User: What surface does this antibody Fv cover on its target, a bacterial MIP18 family-like domain-containing protein?

Target: MITEEQAREALKQVEDPEIGLNIIDLGLVYEIDIEGSTVSVRMTLTSPGCPVGPQLLGGAKRALEELEGVEQANIELTWEPFWTPERVVPEYRAILGF

Starting Fv: VH: QVQLQESGPGLVKPSETLSLTCTVSGFSVSKAILHWVRQAPGKGLEWLGVITHGGDTSYNTPFTSRLTISVDTSKNQFSLKLSSVTAADTAVYYCAREKILVLAHWGQGTLVTVSS VL: EIVLTQSPDFQSVTPKEKVTITCRASQSVYFHLHWYQQKPDQSPKLLIKHISFLLSGIPSRFSGSGSGTDFTLTINSLEAEDAATYYCQQNFDLPLTFGQGTKLEIK

Folding the sequences together gives this model.
Amino acid sequence: MITEEQAREALKQVEDPEIGLNIIDLGLVYEIDIEGSTVSVRMTLTSPGCPVGPQLLGGAKRALEELEGVEQANIELTWEPFWTPERVVPEYRAILGF
Amino acid sequence: QVQLQESGPGLVKPSETLSLTCTVSGFSVSKAILHWVRQAPGKGLEWLGVITHGGDTSYNTPFTSRLTISVDTSKNQFSLKLSSVTAADTAVYYCAREKILVLAHWGQGTLVTVSS
Amino acid sequence: EIVLTQSPDFQSVTPKEKVTITCRASQSVYFHLHWYQQKPDQSPKLLIKHISFLLSGIPSRFSGSGSGTDFTLTINSLEAEDAATYYCQQNFDLPLTFGQGTKLEIK
């Protein structure tokens, strides 16, 4: 049975390829829920107009399903709340110009 | 230093295909999010579309049937093709790079005139 | 599609005066509102991102404010070099859209 910590570590492999910052450090992952061999992630994007959205969502699903003990990953896209730059880990917040 | 430069024919006949290339330096198209924007003479800015490094595209609604944006990683270029052009497609065409959520870097623009 | 409406379309301004340009969005764009300057025969230049953040090298006389649907670009003491067309732009949702532009001229 995997842990939330293992799931978060896997999700750190999912990066915006232009920025080079992963979806965890960008603050895009809101919630991780684990039930047996199923991992459910509630996450967002910087906006609905994010052009790399499909790549990030698909990458998150693949990264979790590659973990031993995970049979299925469910990625829920949410806009509640909408992402803000304050969700970026502090050391990288200056990269976004906030 | 980051640079983008548009190139292509300045004159295109009605009903033909407008084809432009953006050559970039200072970054790799393989890791970039790249946009095309145009501006008809004396008019405002109109977004055409975007391509990601993975080849995913999104086009502005009026152009979905006529517009193709593509990337050539070996030449560090990306391109625009707009089919079935009319005089309404006469504009200055800009390529632009998205950097951290905004269109931070723009080419100088190239005028394309559609005329018989 | 999110429509951005700028006001005024055109303004003739005396140097050293304060200039205010507004941008109204047809729906909330949250903080995803940016301002560009375009001088004659030049490409657009990003001035302000995310409502109020000045890009490096942009004079401090430029400022941005607003929230949700109503946004303002302010030039606190107009210089002759500020004669240009100014555009707001949103990237909250696709398609990306620009305001129709505000042209500033020097009296």
């Amino acid at each position: 049975m995997i842990t939330e910590e293992q799931a978060r570590e896997a999700l750190k492999q999912v990066e915006d390829p232009e920025i080079g910052l992963n979806i965890i450090d960008l603050g895009l992952v809101y919630e991780i829920d684990i039930e047996g061999s199923t991992v459910s992630v509630r996450m967002t994007l910087t906006s609905p107009g994010c052009p790399v959205g499909p790549q990030l969502l698909g990458g998150a699903k693949r990264a979790l399903e590659e973990l031993e003990g995970v049979e299925q990953a469910n990625i829920e896209l949410t806009w509640e709340p909408f992402w803000t730059p304050e969700r970026v880990v502090p050391e990288y917040r200056a990269i976004l110009g906030f | 230093q980051v640079q983008l430069q548009e190139s292509g024919p300045g004159l295109v006949k009605p009903s033909e295909t407008l084809s432009l290339t953006c050559t970039v330096s200072g970054f790799s198209v393989s890791k970039a999010i790249l946009h095309w924007v145009r501006q008809a003479p004396g008019k405002g800015l109109e977004w055409l579309g975007v391509i990601t490094h993975g080849g995913d595209t999104s086009y502005n609604t009026p152009f979905t049937s006529r517009l193709t944006i593509s990337v050539d990683t070996s030449k560090n270029q990306f391109s625009l093709k707009l089919s079935s052009v009319t005089a309404a497609d006469t504009a200055v065409y800009y390529c632009a790079r998205e950097k951290i959520l905004v269109l931070a870097h723009w080419g100088q623009g190239t005028l394309v005139t559609v005329s018989s | 599609e999110i429509v951005l409406t700028q006001s005024p379309d055109f303004q003739s301004v005396t140097p050293k005066e304060k200039v205010t340009i507004t941008c109204r969005a047809s729906q909330s764009v949250y903080f995803h509102l940016h301002w560009y300057q375009q001088k004659p025969d030049q490409s657009p230049k990003l001035l302000i991102k995310h409502i109020s953040f000045l890009l490096s090298g942009i004079p401090s006389r430029f400022s941005g404010s607003g929230s949700g649907t109503d946004f303002t670009l302010t030039i606190n003491s107009l210089e002759a070099e500020d004669a240009a067309t100014y555009y707001c732009q949103q990237n909250f949702d696709l398609p990306l859209t620009f305001g129709q532009g505000t042209k500033l001229e020097i009296k």

Expert: Mostly loops: Pro17 and Glu18, the stretch from Thr46 to Val52, and hydrophobic patches around Phe82 and Phe98. Binder residues carry HC or LC for heavy or light chain, and unprefixed residues are the target's. Numbering is sequential along each chain. All structures and outcomes here are computed predictions, with no experiment behind them.

User: Would LC L94N hurt how this binder sticks to the target?

Expert: No, the prediction shows no real effect. In CDR-L3, leucine rests against Gly49, while asparagine only grazes it. HC His53 gains contact with Val52, perhaps compensating. The starting design remains the reference, the best so far against which each mutant is compared.

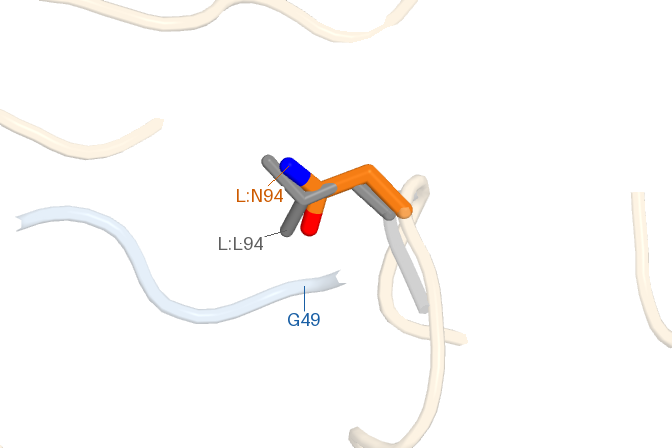
LC L94N beside Gly49, with the old side chain gray, the new one orange and the target blue. Here and below, any dashes link polar atoms that lie close in one sampled model; the text follows the consensus of the predictions, so the two can differ.

User: Is LC H50V expected to be affinity-enhancing or affinity-reducing?

Expert: Expected to be reducing. Both residues touch Phe98 from CDR-L2, but small, branched valine may fit that ring less well than flat histidine. The salt bridge from HC Lys99 to Glu18 also disappears. Histidine stays.

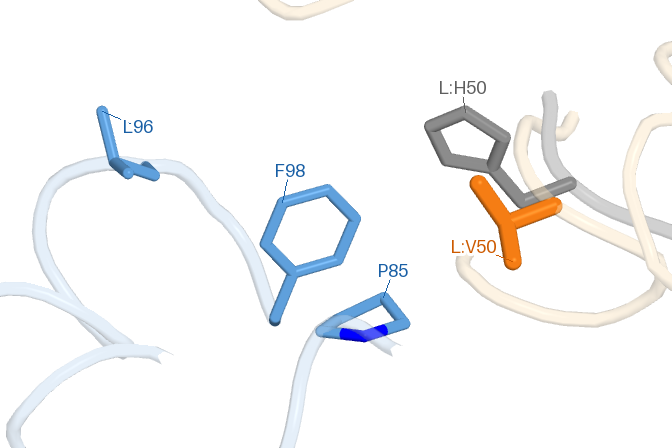
LC H50V with the target's Pro85, Leu96 and Phe98.

User: Is it true that LC N91H would leave binding unaffected?

Expert: No, predicted binding drops sharply, so asparagine stays. LC Asn91 in CDR-L3 hydrogen-bonds through its backbone to Ser47. The mutant cannot be placed reliably on the target, so its contacts are unknown; crowding by the larger ring is only a guess.

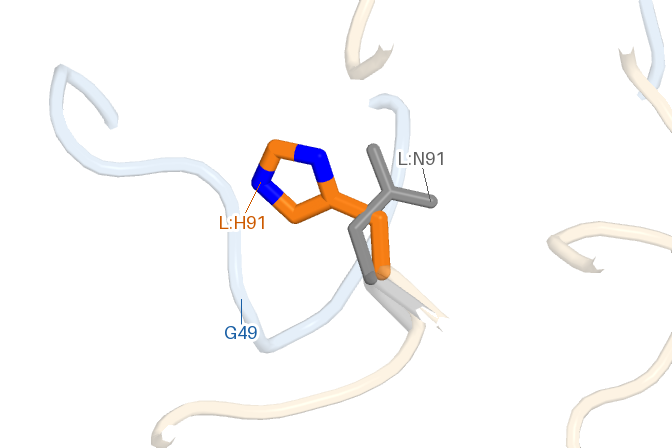
LC N91H near the target's Gly49.

User: Would HC K31R/R97Y with LC Y30L hurt binding?

Expert: No, it's predicted to help, actually, and this mutant becomes the reference. HC Arg31 in CDR-H1 brushes Pro17 much as lysine does, and LC Leu30 in CDR-L1 keeps tyrosine's contact with Phe82. In CDR-H3, HC Tyr97 has no stable target contact, and the salt bridges from HC Arg97 and HC Lys99 to Glu18 vanish. Instead, Glu18 takes a backbone hydrogen bond from HC Leu101 and lies against HC Glu98, despite their like charges. The loop may settle better, but no single swap can be credited.

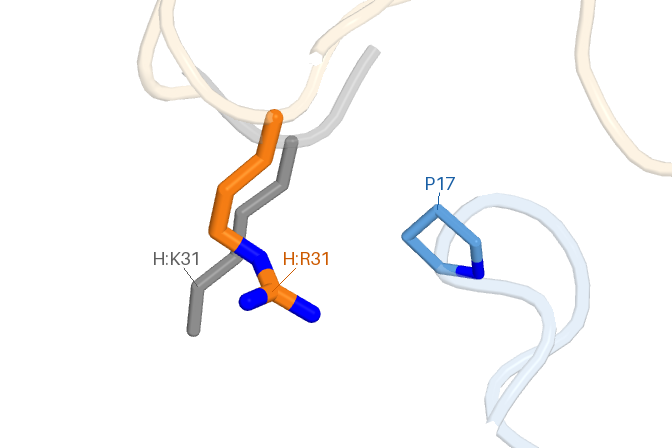
HC K31R beside the target's Pro17.

User: Should LC L30V/H50F/F92W enhance or reduce affinity?

Expert: It's expected to reduce it, so the reference stands. LC Val30 still meets Phe82, and LC Phe50 still meets Phe98. LC Trp92 preserves the backbone bonds to Ser47 and Gly49 and adds packing on Ser47. However, HC Ile100 and HC Leu101 both lose Phe98. That lost hydrophobic cover may be the cost, though the responsible swap is unclear.

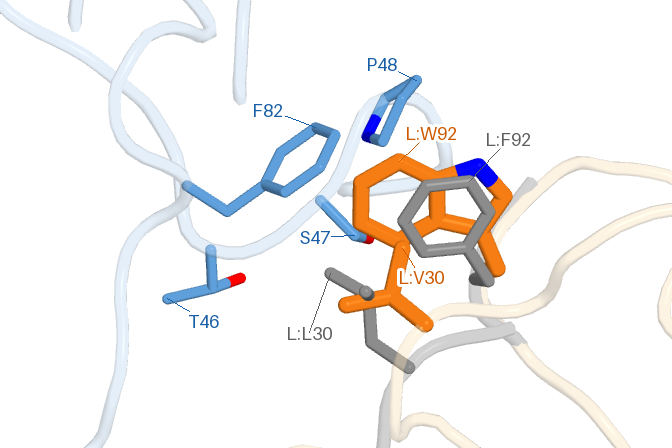
LC L30V/F92W with Thr46, Ser47, Pro48 and Phe82.

User: Is it true that LC L96Y would leave binding unchanged?

Expert: No, binding is predicted to rise. Leucine at this CDR-L3 position makes no lasting target contact, whereas tyrosine hydrogen-bonds to the backbone of Gly49. Glycine leaves its backbone accessible, which plausibly suits a longer side chain ending in a hydroxyl. The swap joins the reference.

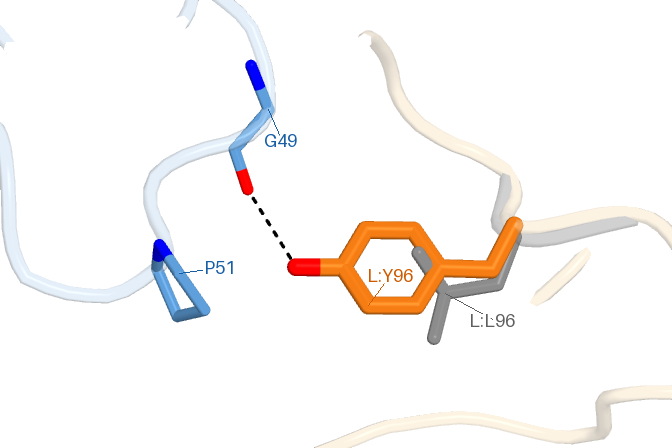
LC L96Y with the target's Gly49 and Pro51.

User: Would HC E98Y weaken the hold on the target?

Expert: No, little change is expected. Tyrosine removes the like-charge pairing with Glu18, still lies against it and reaches Pro51. HC Leu101 gains Trp83, but HC Val50 loses Pro51, so the changes may cancel. Glutamate stays.

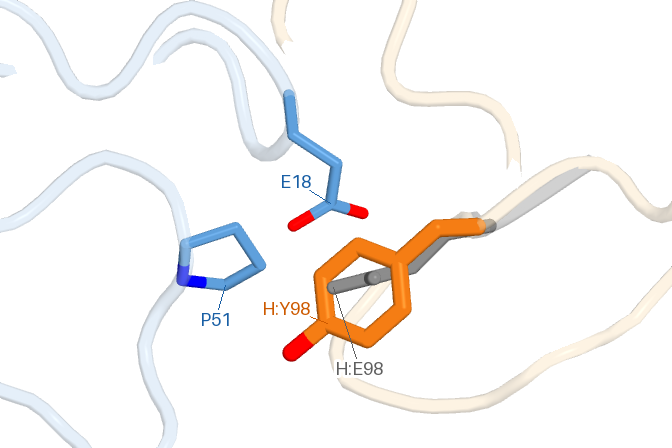
HC E98Y with the target's Glu18 and Pro51.

User: Is HC L101R expected to enhance or reduce affinity?

Expert: Expected to do neither. Leucine in CDR-H3 nestles against Ile19, Thr46 and Phe98. Arginine trades that packing for salt bridges to Asp16 and Glu18 and a hydrogen bond to Thr46, keeping the backbone bond to Glu18. HC Thr52 and HC Asp56 lose their bonds to Gln55. The charge pairing seems only to repay the losses, and the reference is unchanged.

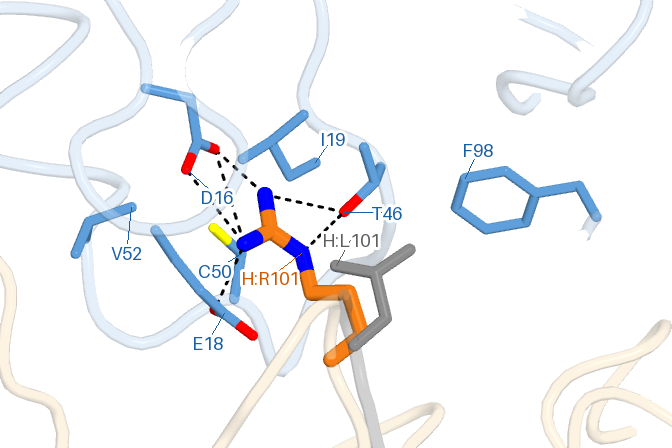
HC L101R among target residues including Asp16, Glu18, Ile19, Thr46 and Phe98.

User: Would HC R31Y with LC L30S/F31M leave binding unaffected?

Expert: No, modelled binding falls steeply. HC Tyr31 loses arginine's hydrogen bond to the Pro17 backbone, and small, polar LC Ser30 hardly reaches Phe82. LC Met31 keeps Pro85 but exchanges Trp83 for Thr84. CDR-H2 also loses contacts with Pro51, Val52 and Gln55. Several footholds loosen together, so blame cannot be assigned, and none of these swaps is kept.

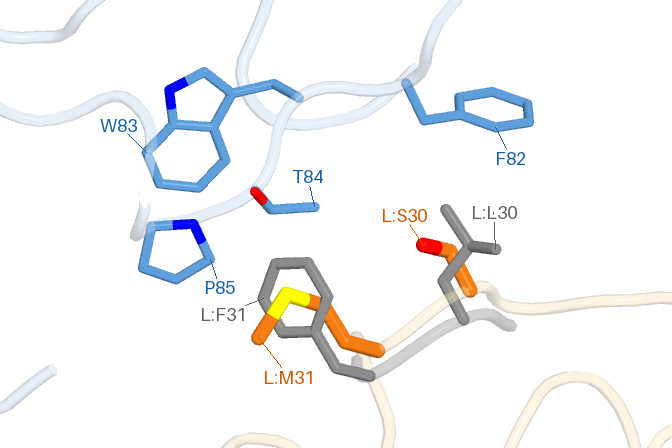
LC L30S/F31M with Phe82, Trp83, Thr84 and Pro85.

User: Would HC T52Y hurt how the binder sticks?

Expert: Yes, it's predicted to hurt badly. Threonine in CDR-H2 sits against Pro51 and Val52 and hydrogen-bonds to Gln55; tyrosine retains only Pro51. HC Ile33 loses Val52, HC Val50 loses Pro51, and HC Arg31 loses its bond to Pro17. The bulky ring probably pushes its neighbours off the target. Threonine stays.

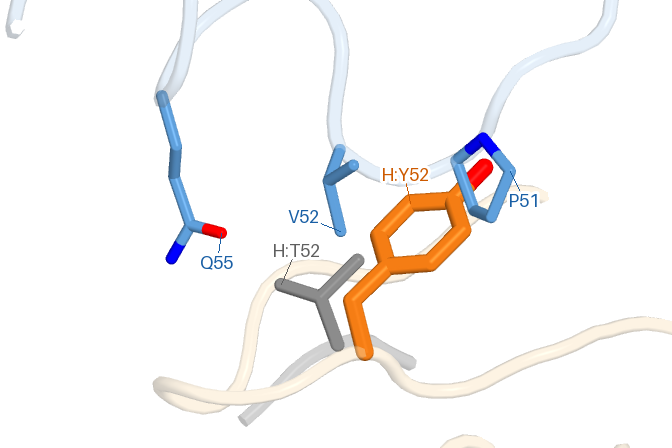
HC T52Y with Pro51, Val52 and Gln55.

User: Is LC L94F likely to be affinity-enhancing or affinity-reducing?

Expert: Expected to be enhancing. Leucine covers only Gly49, while phenylalanine spreads across Gly49, Cys50 and Pro51, suggesting that a flat ring suits this loop. Nearby, LC Asn91 regains its backbone bond to Ser47, LC Asp93 meets Pro48 and LC Tyr96 settles against Gly49. Although the CDR-H2 hydrogen bonds to Gln55 are lost, this mutant becomes the reference.

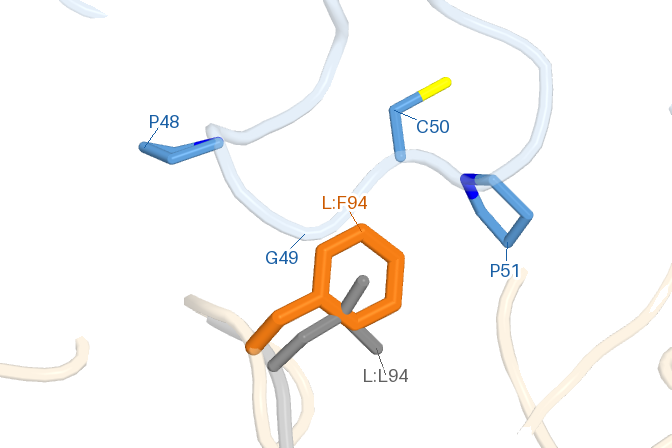
LC L94F with Pro48, Gly49, Cys50 and Pro51.

User: On this reference, is it true that HC E98Y would leave binding unaffected?

Expert: Yes, essentially unaffected in the prediction. Tyrosine again touches Glu18 and Pro51, but the backbone bonds from HC Leu101 to Glu18 and LC Asn91 to Ser47 go. Removing the like charge again brings no net benefit, so glutamate remains.

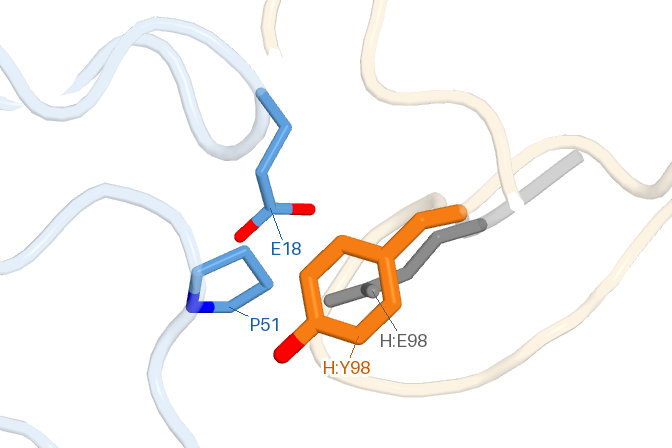
HC E98Y beside Glu18 and Pro51.

User: Would LC F31I hurt binding?

Expert: No, it's expected to make no real difference. Phenylalanine in CDR-L1 leans on Trp83 and Pro85, and isoleucine on Pro85 and Phe98. One hydrophobic contact apparently substitutes for another. The reference keeps phenylalanine.

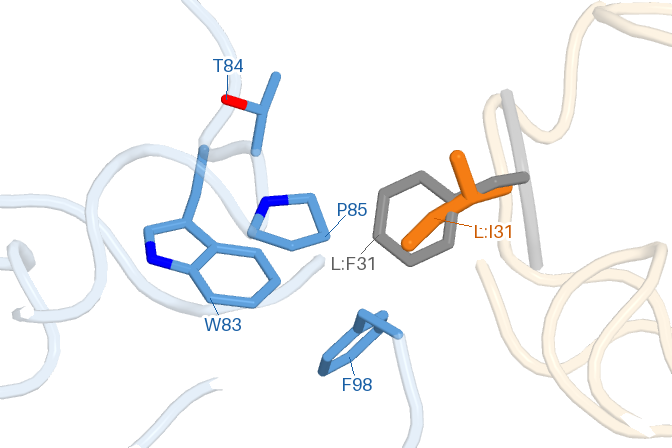
LC F31I with Trp83, Thr84, Pro85 and Phe98.

User: Should HC D56F raise or lower affinity?

Expert: Neither, by the prediction. Aspartate in CDR-H2 now only skims Pro51, Pro54 and Gln55. Phenylalanine presses on both prolines, but HC Thr52 loses Val52, HC Leu101 loses Thr46 and LC Asn91 loses its bond to Ser47. These losses may offset the gain, and the swap is not kept.

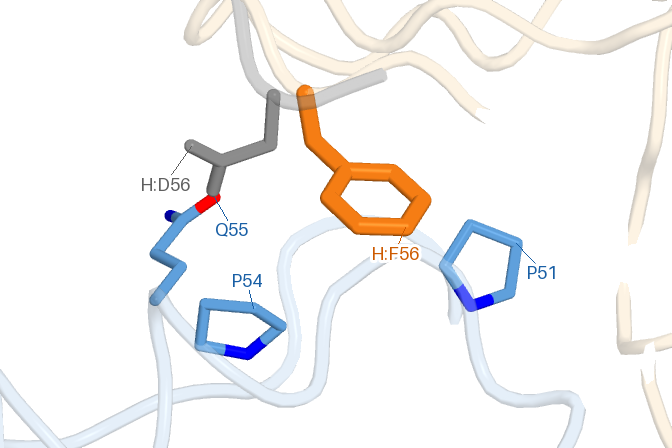
HC D56F with Pro51, Pro54 and Gln55.

User: Is it true that LC F94Y would leave binding as it is?

Expert: Yes, predicted binding is about the same. Tyrosine stays against Gly49 and hydrogen-bonds to its backbone, but gives up Cys50 and Pro51. HC Thr52 also loses Val52, and LC Asn91 its bond to Ser47. Either ring seems to serve, through different contacts. Phenylalanine stays.

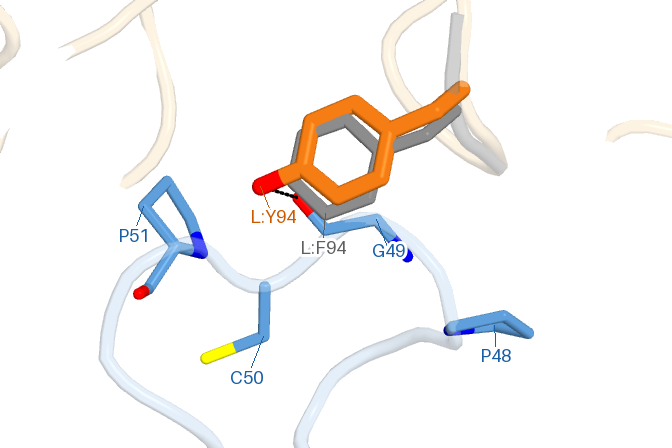
LC F94Y with Pro48, Gly49, Cys50 and Pro51.

User: Which design comes out best overall?

Expert: The one carrying HC K31R/R97Y and LC Y30L/L94F/L96Y. It is predicted to bind far better than the start, with a confidently modelled interface.

Final Fv: VH: QVQLQESGPGLVKPSETLSLTCTVSGFSVSRAILHWVRQAPGKGLEWLGVITHGGDTSYNTPFTSRLTISVDTSKNQFSLKLSSVTAADTAVYYCAYEKILVLAHWGQGTLVTVSS VL: EIVLTQSPDFQSVTPKEKVTITCRASQSVLFHLHWYQQKPDQSPKLLIKHISFLLSGIPSRFSGSGSGTDFTLTINSLEAEDAATYYCQQNFDFPYTFGQGTKLEIK

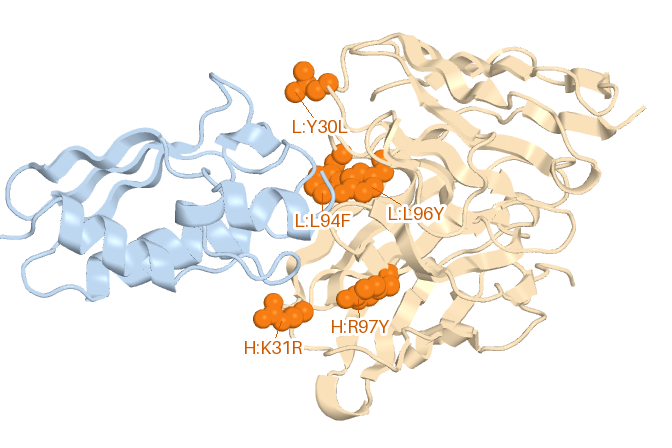
The whole final complex, with the target pale blue, the binder pale orange and side chains that differ from the start as orange spheres.

User: What does this target want from a binder?

Expert: The predictions favor close cover of the loop from Ser47 to Val52. That means an aromatic ring at LC 94, tyrosine at LC 96 to reach the Gly49 backbone, and backbone hydrogen bonds from LC Asn91 and LC Phe92. Compact HC Thr52, alongside HC Ile33 and HC Val50, covers the Pro51 end.

Around that core, they favor hydrophobic side chains at LC 30 and LC 31 facing Phe82 and Pro85, and histidine at LC 50 against Phe98. CDR-H3 can hold Glu18 through its backbone; adding salt bridges there or removing the like charge brings no predicted gain.

They argue most strongly against tyrosine at HC 52, histidine at LC 91, and loosening the Pro17, Phe82 and Trp83 contacts together, and also against valine at LC 50. Each new contact has to be weighed against what the rest of the interface gives up.